How does an antibody grip a surface that mixes opposite charges with greasy side chains and exposed backbone? That is the problem posed by this site on acyl carrier protein from Acinetobacter, where acidic residues, an arginine and a hydrophobic patch share a stretch of loops and helices.

The target sequence is: MNSEKTIEDRLKTVIKEKFGLVEMRPSTSLVEDLHFDGQDTLDLSMAIEAEFGFEVQDEEMEKIDTFQSLVDYVTNKG

The starting antibody Fv is: VH: QVQLVQSGAEVKKPGASVKVSCKASGYTFQRLYINWVRQAPGQGLEWMGWIDPSSGDTDYAQKVQGRVTMTADTSTSTAYMDLRSLRSDDTAVYYCARSTKPSENSGMFVWGQGTTVTVSS VL: DIVMTQTPLSLSVTPGQPASISCKSSQSLLDSDGSNLLYWYLQKPGQPPQLLIYEGSNRVSGVPDRFSGSGSGTDFTLKISRVEAEDVGIYYCMQGIQTPYTFGQGTKVEIK

Folding the sequences together gives this model.
């Protein structure tokens, strides 16, 4: 049970489990710093949907560049 | 289960070269940097350099500049450190360690098991 | 090169007692985003180093909360509130603000 974890902590866990990544700062760019491609982005969207229970639209994904913007996006959906 | 698994121990004579391998698993290899850190017997830790596997870019500590070459083979997810013109004071355990870009987070979160290199006549 | 100075170089601690290790850098480790690029590693006997604290004060996942990092700029401290037998080893601070990355000399922690 993960009732005390922040959205940020839950996202870090999702990303660690899906991509093996632990080295993220708010400013880390998924594309420019971590080299995410289209498949990675799809995998991320699906993992977020599974963890948080909402659908991530392509248009919304265009607004997500950094780890902080991902945290902000998920926060605003909930 | 992110792992870095290094090649086995080496015994070399002065003037020879050594090439240590570091095979990565559990993540997309080109996504993160590989650092090389060595530790002489009874001594502290010494950073030798890093490689960005996505570009092949490297940065070497001045002390080993000119004698070291770090490479990465993304098809095998393996990083290499080649140290030439070996001297007895190169005797050390050599570690590979994973980090992000220097400007992001310089912490080395995942380490290989170490490779002992002994240089003696 | 940035010089990292650790004190003390050796500690002998009664189990359950606190320990404190100082690390001073010859230059500020404060990055432009306000983060201190200072890292603490523990090397247990016969093992590779393991990262305990990143960016001055953040514990790596799985590191017990008896470990805490503090400080800013040039002066940093690692504290262990209650030393346990599994904490034995050599502690290193490292600056990560510019290459070559440099480590302190190490602090050996032993149980007496």

Every structure here is computed, and each effect on binding comes from a calculation rather than a measurement. Residues are numbered sequentially along each chain, not by an antibody numbering scheme.

Q: Heavy-chain Arg98, in CDR-H3, forms a salt bridge with target Glu23 and a hydrogen bond to the Gly20 backbone. What does R98Y do?

A: Predicted binding is reduced, so the start remains the running best. The variant has no reliable pose, but tyrosine cannot supply the charge that pairs with Glu23, a likely cost.

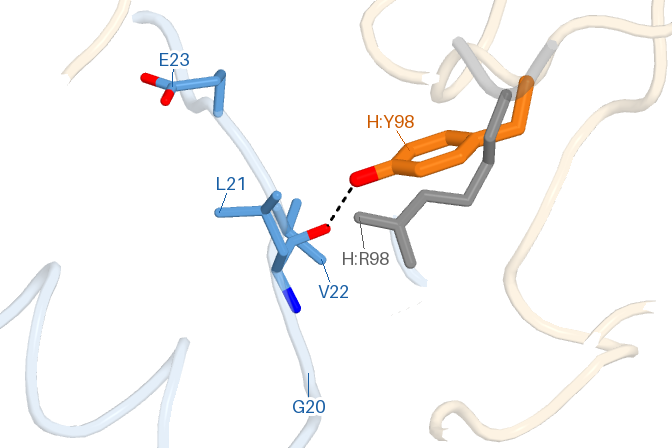
Heavy-chain R98Y near target Gly20 to Glu23, with the old side chain gray, the new one orange and target residues blue. The close-ups each come from a single predicted structure, whose polar contacts are dashed; a bond that most other predictions lack is treated as absent in the text.

Q: Heavy-chain Phe109, also in CDR-H3, rests against target Val22 and Glu23. How does F109R fare?

A: It is a poorer predicted binder, and its contacts are uncertain. The ring's packing may be worth more than another positive charge near Glu23.

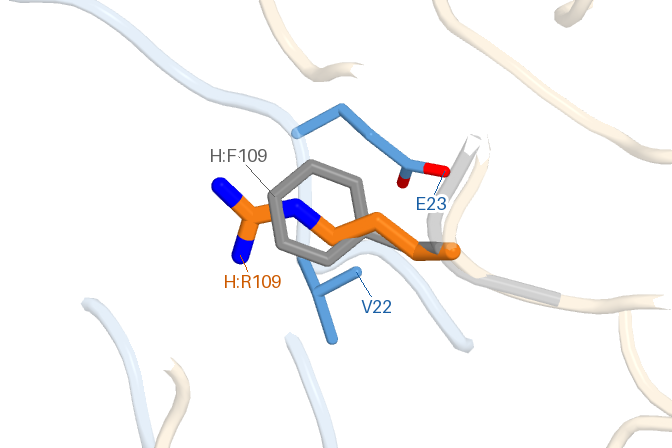
Heavy-chain F109R laid onto the earlier pose, beside target Val22 and Glu23.

Q: Light-chain Glu55, in CDR-L2, lies against target Arg25 and forms a salt bridge with it. What follows from E55D?

A: The modelled interface improves, making this the running best. Aspartate keeps the salt bridge with one less methylene, perhaps holding the charge in place with less flexibility.

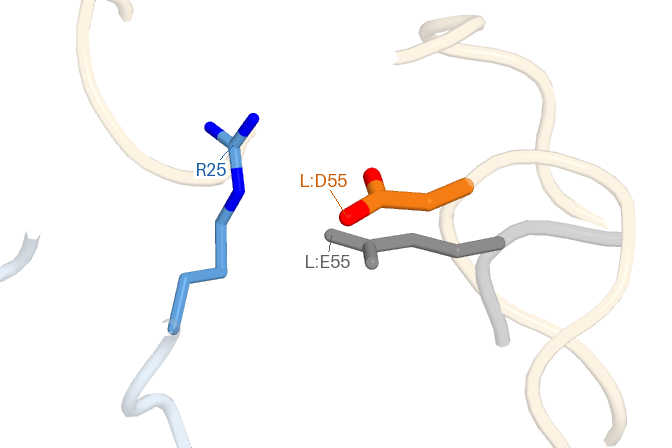
Light-chain E55D beside target Arg25.

Q: With that swap in place, heavy-chain Arg98 still engages target Gly20 and Glu23. What does R98Y do now?

A: Predicted affinity is much lower. Again no dependable pose emerges, and the light-chain change apparently cannot cover for the missing arginine.

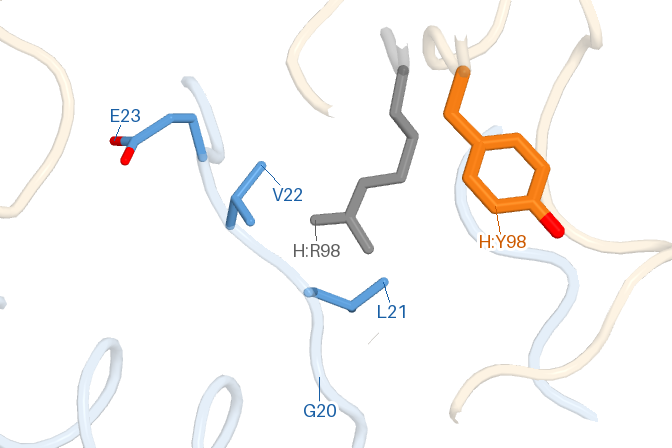
Heavy-chain R98Y with target Gly20, Leu21, Val22 and Glu23.

Q: Heavy-chain Arg31, in CDR-H1, touches target Leu21, Leu34 and Phe36, hydrogen-bonds to the Leu34 backbone and pairs with Asp40. What about R31K?

A: This swap is predicted to diminish binding sharply. Lysine's placement is unresolved, but it keeps the charge, which suggests that arginine's flat guanidinium group and multiple hydrogen-bond donors matter too.

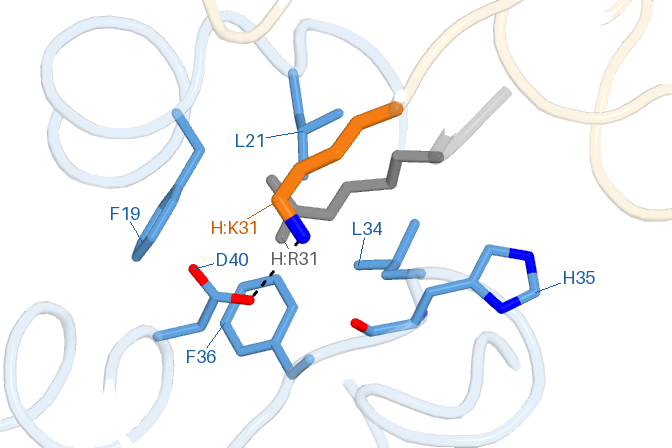
Heavy-chain R31K among target Leu21, Leu34, Phe36 and Asp40.

Q: Heavy-chain Ser103, in CDR-H3, only grazes target Arg25. What happens with S103G?

A: Predicted affinity is higher, and the swap joins the running best. Gly103 makes a backbone hydrogen bond to Arg25, while heavy-chain Lys101 loses its packing against target Asp33. Glycine's freedom may let the loop turn its backbone toward the arginine.

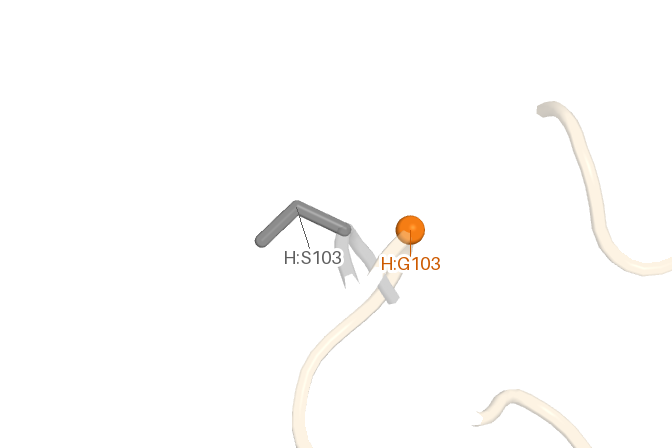
Heavy-chain S103G, with no target residue close enough to be drawn.

Q: Heavy-chain Arg31 spans the target's hydrophobic patch and Asp40, heavy-chain Leu32 meets target Leu21, and heavy-chain Phe109 covers target Val22 and Glu23. How does R31K/L32F/F109D compare?

A: The modelled interface deteriorates badly, leaving no trustworthy pose. R31K was costly alone, and aspartate near Glu23 could add repulsion, but this step cannot apportion blame.

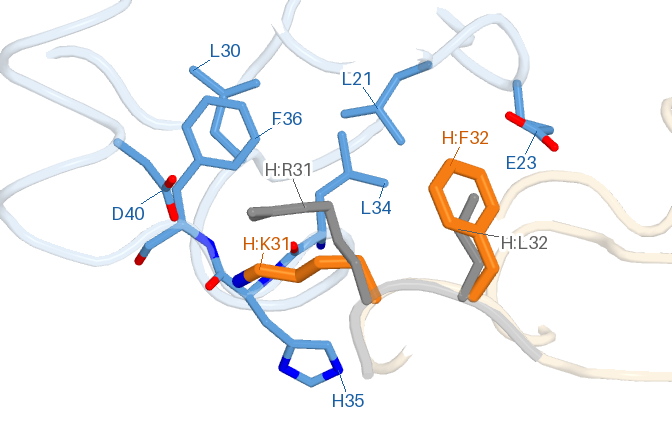
Heavy-chain R31K/L32F laid onto the earlier pose, near target Leu21, Leu34, Phe36 and Asp40.

Q: Heavy-chain Glu104, in CDR-H3, holds target Arg25 through a backbone hydrogen bond and a salt bridge, while pressing against the target's like-charged Asp33. What does the charge reversal E104K bring?

A: Predicted binding is greatly reduced, and the new contacts cannot be assigned. In this setting, trading attraction to Arg25 for repulsion may outweigh any relief at Asp33.

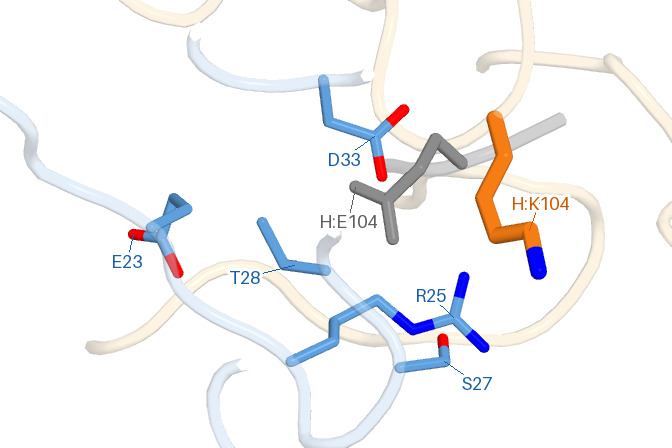
Heavy-chain E104K near target Arg25, Thr28 and Asp33.

Q: Heavy-chain Gly26, in CDR-H1, brushes target Phe19 and Gly20. What is the effect of G26R?

A: The variant is a far poorer predicted binder. It has no settled pose, and such faint original contacts do not explain the loss. The loop may need glycine's small size or flexibility.

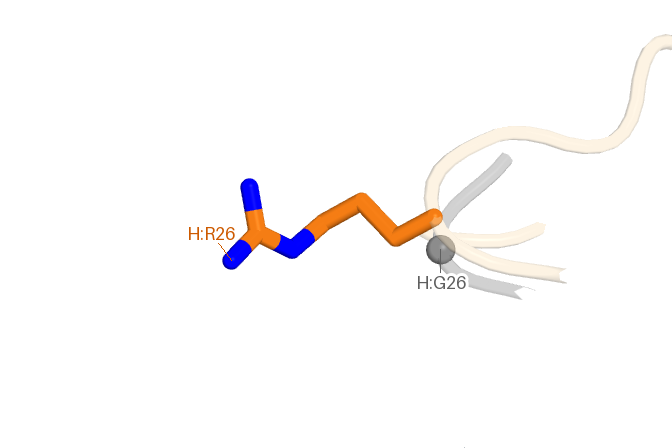
Heavy-chain G26R laid onto the earlier pose, with no target residue near enough to draw.

Q: Heavy-chain Arg98 continues to link the target's Gly20 backbone and Glu23. How does R98M perform?

A: Predicted affinity is far lower, with the binding geometry unclear. Methionine is long and flexible but, like tyrosine, uncharged, so arginine's polar tip seems to be what counts.

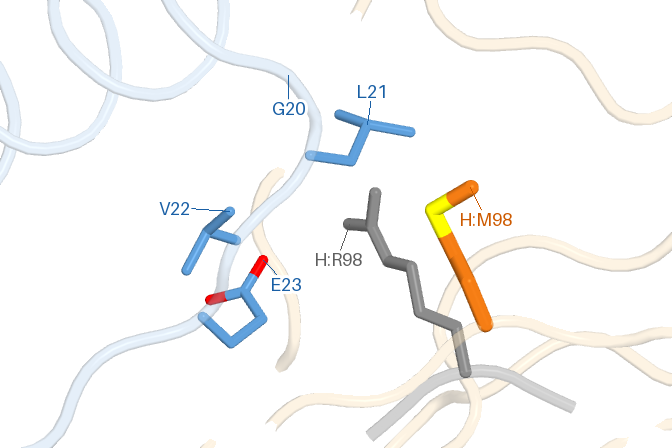
Heavy-chain R98M beside target Gly20 to Glu23.

Q: Heavy-chain Leu32 and Phe109 lie along target Leu21 to Glu23, and light-chain Asp33, in CDR-L1, pairs with target Arg25. What comes of heavy-chain L32S/F109Y with light-chain D33Y?

A: Together they are predicted to diminish binding greatly, and no convincing pose results. Less hydrophobic contact and a missing salt bridge are plausible causes, though none of these swaps is tested alone.

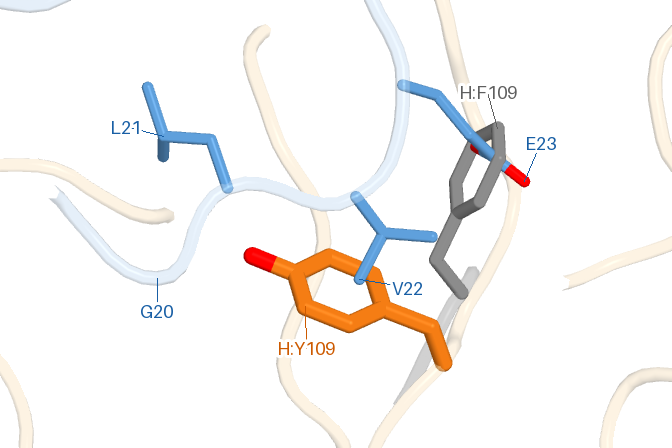
Heavy-chain F109Y beside target Gly20 to Glu23.

Q: Heavy-chain Glu104 sits between target Arg25 and Asp33. In CDR-L1, light-chain Ser35 hydrogen-bonds to that arginine and light-chain Leu37 skims it. What about heavy-chain E104K with light-chain S35I/L37Y?

A: Predicted binding is improved, and all three swaps enter the running best. Lys104 keeps the backbone bond to Arg25 and forms a salt bridge with target Asp33. Ile35 leans on Arg25, while Tyr37 hardly reaches it.

The neighbors rearrange too. Target Arg25 gains hydrogen bonds from light-chain Tyr39 and the heavy-chain Asn105 backbone, but loses its packing with Asn105 and its salt bridge to light-chain Asp33. Heavy-chain Ser106 now contacts target Glu23. Since E104K fared badly alone, the light-chain swaps probably create a setting that accommodates lysine.

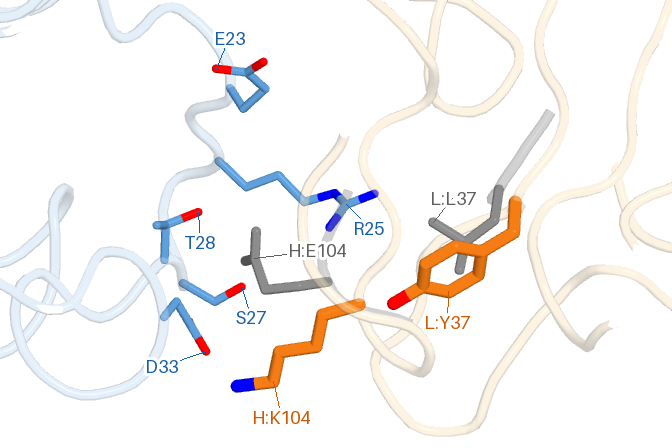
Heavy-chain E104K and light-chain L37Y near target Glu23, Arg25 and Asp33.

Q: Heavy-chain Lys104 now links target Arg25 and Asp33, light-chain Tyr37 lies at the edge of Arg25, and light-chain Asp55 pairs with it. What does heavy-chain K104L with light-chain Y37W/D55Y do?

A: The modelled interface deteriorates severely. No firm pose is available, but removing the charged partners of both target residues is a likely reason.

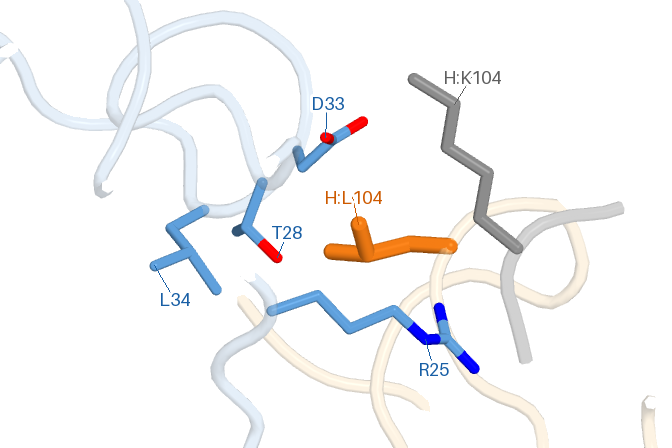
Heavy-chain K104L laid onto the earlier pose, near target Arg25 and Asp33.

Q: Heavy-chain Arg31 now bonds to the backbones of target Leu34 and His35, besides contacting the hydrophobic patch and Asp40. How does R31P turn out?

A: It is a much poorer predicted binder. Proline touches only His35, and the pose shifts. Heavy-chain Phe109 and light-chain Tyr54 pick up packing, but the losses include the salt bridge from heavy-chain Arg98 to target Glu23. Arg31 thus appears to position the wider interface.

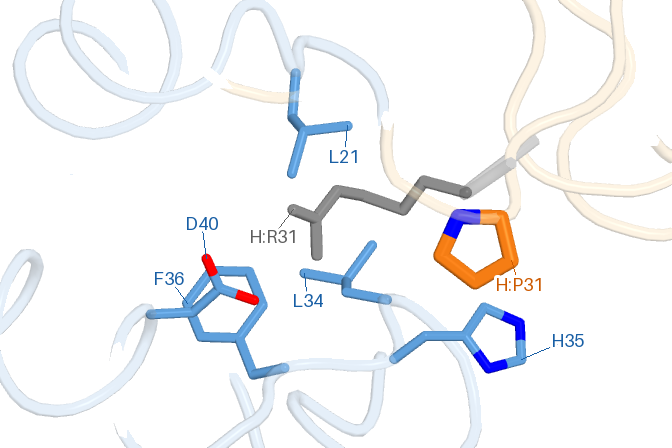
Heavy-chain R31P with target Leu21, Leu34, His35, Phe36 and Asp40.

Q: Heavy-chain Ser106, in CDR-H3, nestles against target Glu23. What changes with S106N?

A: Predicted affinity is lower. Asparagine leaves Glu23 and scarcely meets target Arg25, which loses its bond to the heavy-chain Asn105 backbone. New packing by heavy-chain Lys101 and light-chain Tyr37 does not appear to compensate. The larger side chain may nudge the loop out of position.

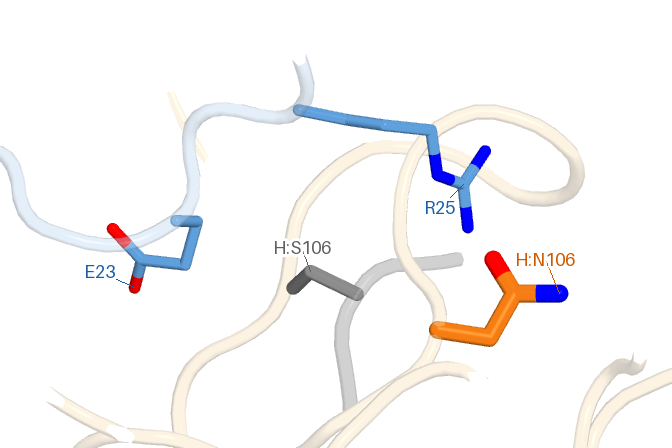
Heavy-chain S106N with target Glu23 and Arg25.

The best design overall carries heavy-chain S103G/E104K and light-chain S35I/L37Y/E55D. It is a far better predicted binder than the start, with moderate confidence in its modelled interface.

Its sequence is: VH: QVQLVQSGAEVKKPGASVKVSCKASGYTFQRLYINWVRQAPGQGLEWMGWIDPSSGDTDYAQKVQGRVTMTADTSTSTAYMDLRSLRSDDTAVYYCARSTKPGKNSGMFVWGQGTTVTVSS VL: DIVMTQTPLSLSVTPGQPASISCKSSQSLLDSDGINYLYWYLQKPGQPPQLLIYDGSNRVSGVPDRFSGSGSGTDFTLKISRVEAEDVGIYYCMQGIQTPYTFGQGTKVEIK

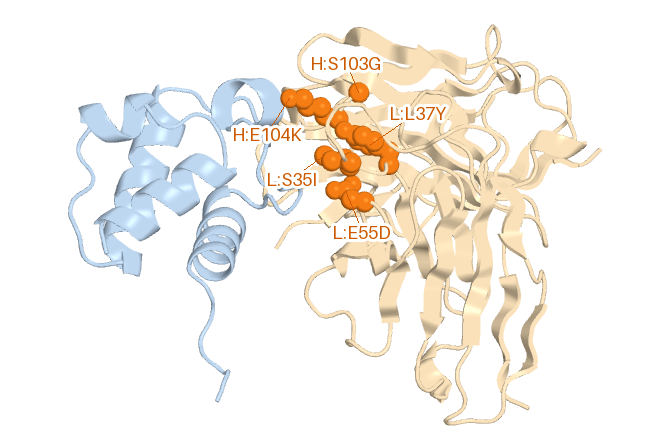
The final complex, with the target pale blue, the binder pale orange and side chains that differ from the start as orange spheres.

For this target, the predictions favor two heavy-chain arginines: Arg31 to span the target's hydrophobic patch, nearby backbone and Asp40, and Arg98 to join target Gly20 and Glu23. Heavy-chain Leu32 and Phe109 supply hydrophobic packing along target Leu21 to Glu23, though Leu32 is never varied alone.

Around target Arg25, they favor a short acid at light-chain 55 and backbone hydrogen bonds from CDR-H3, with glycine at heavy-chain 103 and a small serine at 106. Lysine at heavy-chain 104 can join heavy-chain Lys101 in pairing with target Asp33, but is favored only alongside light-chain S35I/L37Y.

The predictions argue against replacing either arginine, even with lysine at heavy-chain 31, against putting a charge at heavy-chain 109 or an arginine at heavy-chain 26, and against stripping away the charged partners of target Arg25 and Asp33 together.